# Fitting a helical minibinder to ribonuclease C2

The site on guanyl-specific ribonuclease C2 from Aspergillus clavatus poses a problem of polar recognition. It consists mostly of loops, in which charged side chains lie among tyrosines, histidines, serines and glycines. Water already suits many of these groups, so a binder must compensate for the water it displaces.

Target sequence: DCDYTCGSHCYSASAVSDAQSAGYQLYSAGQSVGRSRYPHQYRNYEGFNFPVSGNYYEWPILSSGSTYNGGSPGADRVVFNDNDELAGLITHTGASGNGFVACSGW

Starting minibinder, 83 residues: SEREAYREQERLYDEMGDLAVRARSPREEFRIVARYLERLRAVSSPEEVKEFLREERRRARDEAGGGGSVGELLQDFDDLLSQ

Structure prediction before any mutation:
Amino acid sequence: DCDYTCGSHCYSASAVSDAQSAGYQLYSAGQSVGRSRYPHQYRNYEGFNFPVSGNYYEWPILSSGSTYNGGSPGADRVVFNDNDELAGLITHTGASGNGFVACSGW
Amino acid sequence: SEREAYREQERLYDEMGDLAVRARSPREEFRIVARYLERLRAVSSPEEVKEFLREERRRARDEAGGGGSVGELLQDFDDLLSQ
């Protein structure tokens, strides 16, 4: 069983925790990687009802299990807030255009 | 609208990153940047575009090392920055 599912991609809670930790480390250091400069602010134009408040930031989570370090970000994102709380997972898979839909599990 | 501009900006950055993974040289990466620049300017402030170009220039310098051909590439970035 998957703890989270984004399209066909299965993520365990530990994979999400590892990705979140890597993204928050960069956020807290004021650093970013990749051409899209991840992590960067996610403004929630889609209107997801995240269970935590604050400013939100998106960070790629890779189905390979590798930690994002630049290059292609893939379709899936972990979203966390200012206090390193998991907000949710979102994905371009199944969304129109450049939008996001919620992954399952959160 | 700001919502539309923000979404298009994200899409352009993601597309460039996706193409850049397959680029085989800093010159190919430059061509990707140049290909998208008009659209990026349409949805970004001048300051955002300059910051982006400076970062891409820095990346190109680091990837190409200090060879003579890198000077031409960096000048091409400087030309874009002067617009």

All structures and binding outcomes here are computed, not measured. Each round makes substitutions in the binder and is compared with the baseline, the best design up to that point.

## Helix 1 and the flanking helices

What follows from G to A at position 17, in helix 1? Predicted binding is improved, and this design becomes the baseline. The starting binder cannot be placed reliably on the target, whereas the new one can, with A17 just grazing the target's R35, G71 and P73. Such light contact explains little, but alanine favors a helix more than glycine does and may steady this segment.

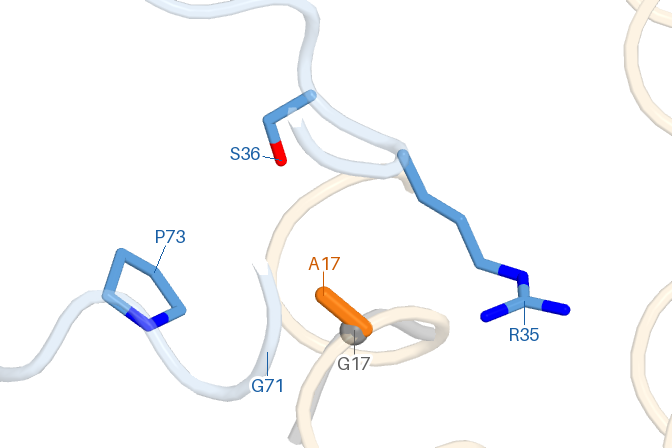
G to A at position 17, with the old residue in gray, the new in orange, and target residues R35, S36, G71 and P73 in blue. Dashes in these pictures mark polar contacts in a single prediction; the discussion ignores those that don't recur across predictions.

How does the binder fare with R to T at position 7, in helix 1, and E to Y at position 29, in helix 2? The pair reduces predicted binding and is dropped. In the baseline, R7 forms a salt bridge with the target's E46, and E29 with the target's R35. Neutral replacements cannot preserve these charge pairs, and the pose becomes uncertain. Either loss could be responsible.

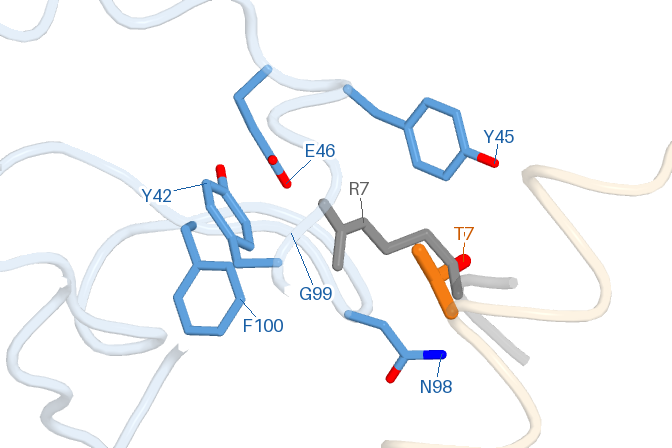
R to T at position 7, shown with target residues including Y45, E46 and N98.

What about E to T at position 10 with R to N at position 11, both in helix 1? Predicted binding is essentially unchanged, so the baseline stays. E10 hydrogen-bonds to the target's H40 but lies near its negatively charged E58; T10 only brushes the target's S36, Y38 and H40. Relief from repulsion may offset the lost bond. N11 rests against the target's N98, as R11 does.

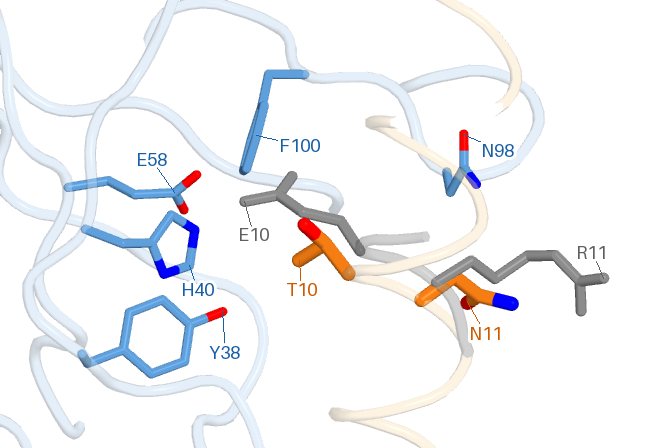
E to T at position 10 and R to N at position 11, with target residues Y38, H40, E58, N98 and F100.

What happens with D to N at position 18, in helix 1, and R to F at position 59, in helix 3? Predicted binding is reduced, and neither is kept. D18 hydrogen-bonds to the target's S72, while R59 lies against the target's R35 despite their shared positive charge. The variant has no dependable pose, so the cause is unclear, but removing an apparent repulsion does not guarantee a gain.

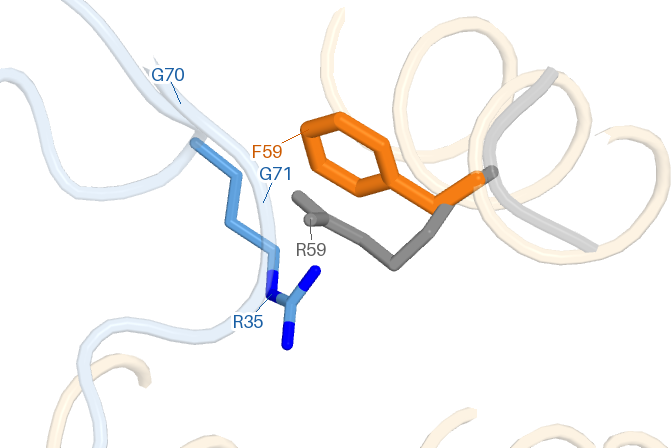
R to F at position 59, with the old binder overlaid on the new pose beside target residues R35, G70 and G71.

What does R to L at position 7 do alone? It leaves predicted binding about the same and is not adopted. Leucine cannot form the salt bridge that R7 makes with the target's E46, which suggests that the bridge is dispensable. That reading is tentative, because the variant's placement is uncertain.

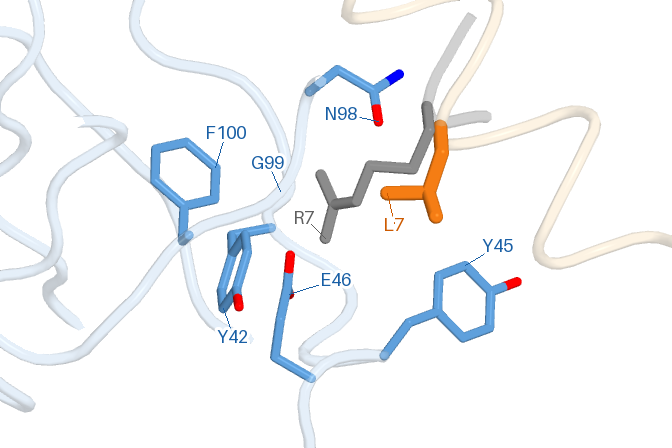
R to L at position 7, shown with target residues including Y45, E46 and F100.

## The middle of helix 1

How do Y to I at position 13 and A to E at position 17 compare with the baseline? Predicted binding is effectively unchanged, and neither is carried forward. I13 keeps the tyrosine's contact with the target's S36 and also reaches its R35. E17 goes well beyond alanine's light touch, forming a salt bridge with the target's R35 and hydrogen bonds to the backbone of its R35 and G71. The cost of stripping water from a carboxylate may cancel these gains.

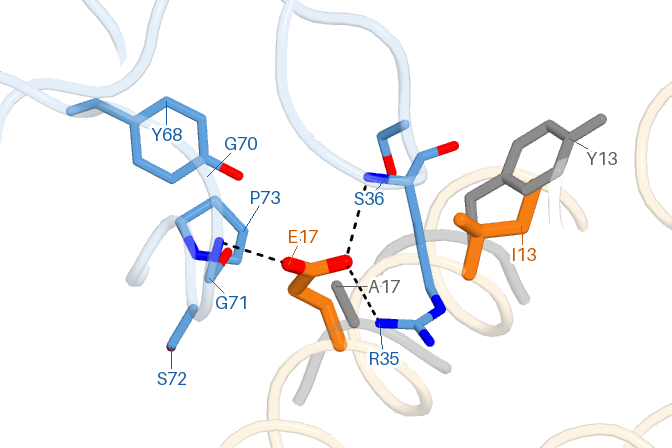
Y to I at position 13 and A to E at position 17, with target residues including R35, S36, G71 and P73.

What results from E to D at position 10 with A to D at position 17? There is no clear change in predicted binding, and the baseline stands. D10 loses the hydrogen bond to the target's H40 yet remains near its E58. D17 gains a salt bridge with the target's R35 and a hydrogen bond to that residue's backbone. The effects may offset each other, or both may be small.

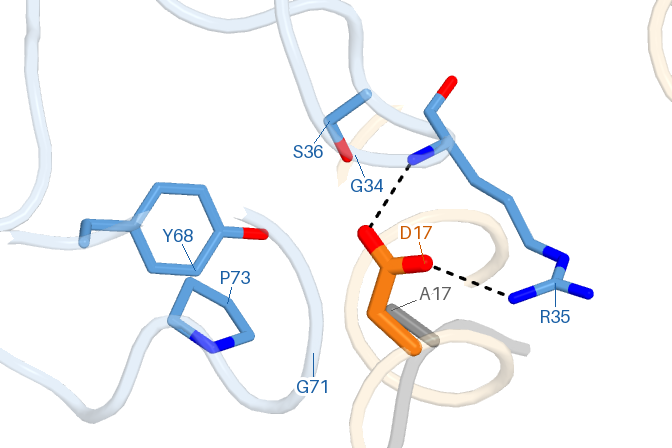
A to D at position 17, with target residues including G34, R35 and S36.

How does D to E at position 14 turn out? Predicted binding is reduced, so D14 stays. This aspartate hydrogen-bonds to the target's S36 and Y38, rests against its P73 and forms a salt bridge with its R77. Glutamate keeps the charge but adds a methylene group, and no reliable pose emerges. This cluster of partners probably requires the shorter reach.

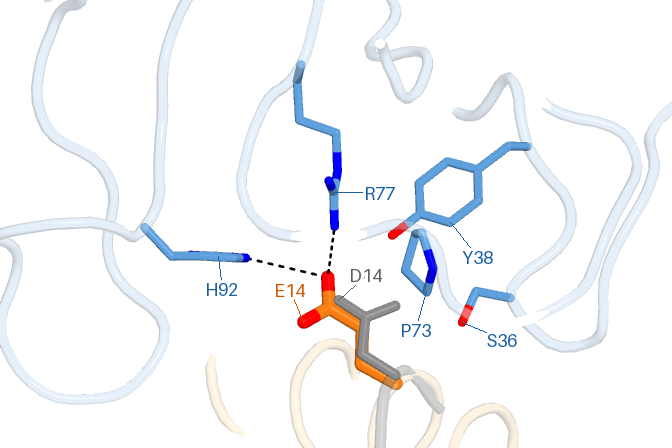
D to E at position 14, with target residues S36, Y38, P73, R77 and H92.

## Toward the ends of helix 1

What is the effect of R to H at position 7 with D to S at position 18? Together they improve predicted binding, and both enter the baseline. H7 replaces the salt bridge to the target's E46 with a hydrogen bond and settles against its N98 and G99. S18 preserves the hydrogen bond to the target's S72 and adds close packing there. Compact polar side chains may fit these loops well, although neither substitution can be credited separately.

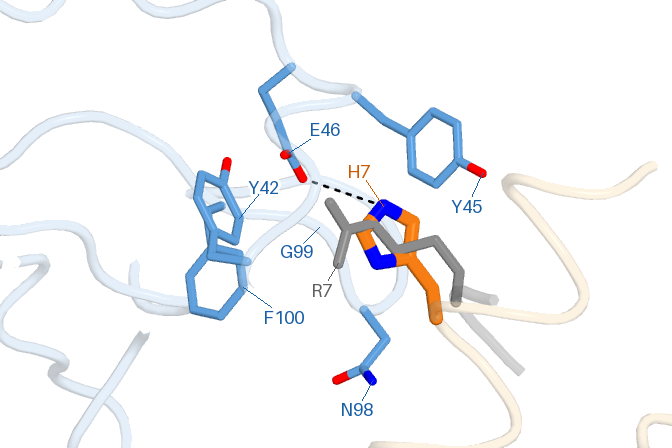
R to H at position 7, with target residues including E46, N98 and G99.

What comes of Y to R at position 6 with H to R at position 7? Predicted binding is greatly reduced, and the baseline is retained. Y6 lies against the target's R43 and Y45 and hydrogen-bonds to the backbone of its Q41 and R43. With that ring and H7 both replaced, the binder has no trustworthy placement. Earlier baselines accommodate R7, which casts suspicion on the loss of Y6, though this round does not isolate it.

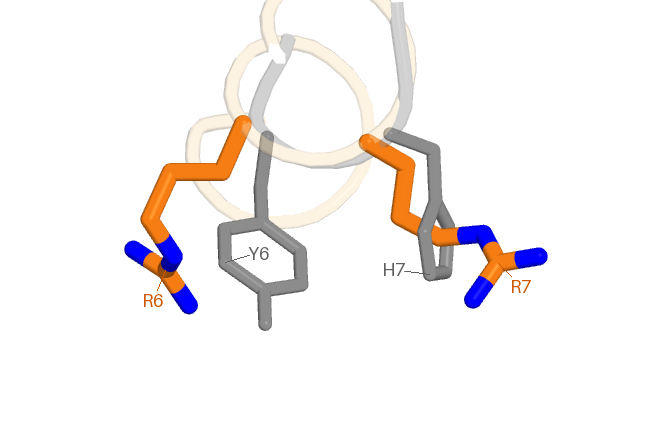
Y to R at position 6 and H to R at position 7, with the old binder overlaid on the new pose and no target residue near enough to draw.

Where do R to A at position 11 and V to E at position 21 lead? They give improved predicted binding, and both are carried forward. A11 still touches the target's N98, using a much smaller side chain. E21 keeps valine's contact with the target's G71 and adds a hydrogen bond to the backbone of its S72. The gain could reflect that bond, the removal of a long, flexible cation, or both.

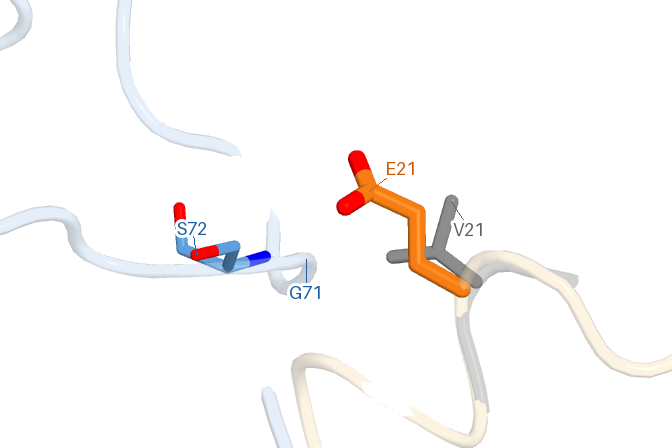
V to E at position 21, with target residues G71 and S72.

## Binder positions 10 and 11 and the interface rim

How does the design respond to A to T at position 11 and R to T at position 59? Predicted binding is sharply reduced, and both are discarded. T11 hydrogen-bonds to the target's N98, but the binder's E8 loses its own bond to that residue. T59 has no lasting target contact, giving up arginine's packing against the target's R35. These losses may contribute, as may placing two β-branched residues in helices.

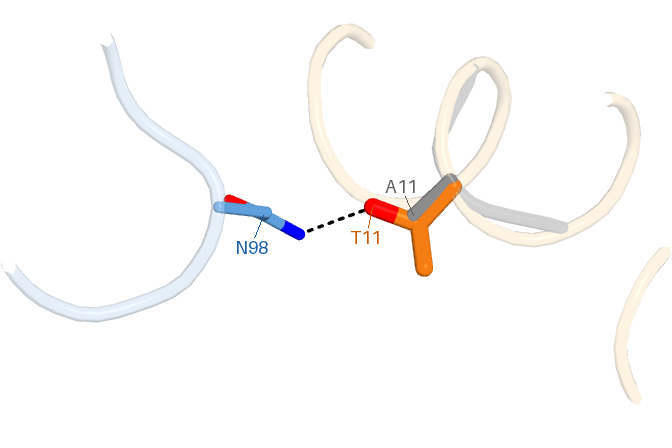
A to T at position 11, with target residue N98.

What do R to W at position 3, early in helix 1, and E to S at position 10 bring? The result is reduced predicted binding, and the baseline holds. W3 keeps arginine's contact with the target's Y45 and adds its E46. S10 only skims the target's Y38 and H40, both of which hydrogen-bond to E10 in this baseline. The binder's E51 also loses its salt bridge with the target's R37, so the cause may be spread across the interface.

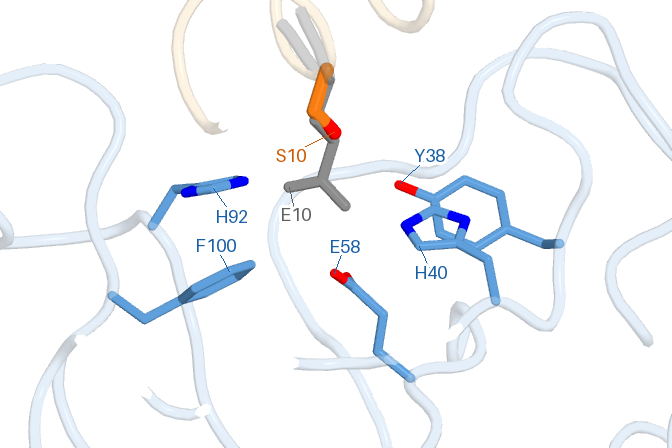
E to S at position 10, with target residues including Y38, H40 and E58.

And E to M at position 10 by itself? Predicted binding is greatly reduced, so E10 remains. Methionine touches the target's H40 but makes neither of glutamate's hydrogen bonds, and the binder's Y6, H7 and D14 also lose contacts. Since threonine and aspartate are tolerated in earlier paired substitutions, the likely problem is a long nonpolar side chain in polar surroundings, more than the loss of charge alone.

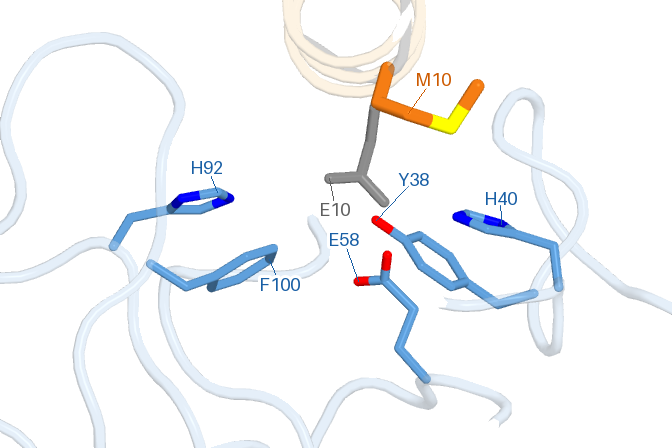
E to M at position 10, with target residues Y38, H40, E58, H92 and F100.

## The whole interface

The best design comes from round 11 and carries H7, A11, A17, S18 and E21. Its predicted binding is greatly improved over the start, and its modelled interface has moderate confidence.

Final sequence: SEREAYHEQEALYDEMASLAERARSPREEFRIVARYLERLRAVSSPEEVKEFLREERRRARDEAGGGGSVGELLQDFDDLLSQ

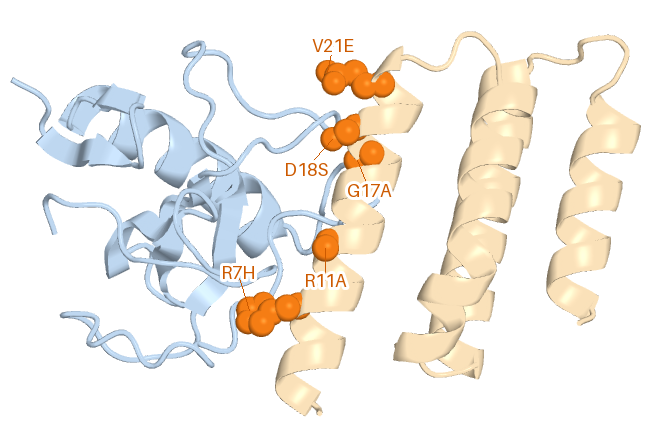
The final complex, with the target in pale blue, the binder in pale orange, and side chains that differ from the start as orange spheres.

The predictions favor an interface carried by helix 1. At its center, they prefer a short aspartate at position 14, facing the target's S36, Y38 and R77, and a polar residue such as glutamate at position 10, facing its Y38 and H40. Alanine is preferred to glycine at position 17, where acidic replacements show no net gain. Paired substitutions support, less directly, the rings of Y6 and H7, a small A11, and hydrogen-bonding S18 and E21.

On the flank, the modelled binder sets E29 and E56 against the target's R35, and E51 and E55 against its R37, while the binder's R59 adds packing. The predictions argue against lengthening position 14 or placing a long nonpolar residue at position 10 and, more tentatively, against replacing the binder's Y6, E29 or R59.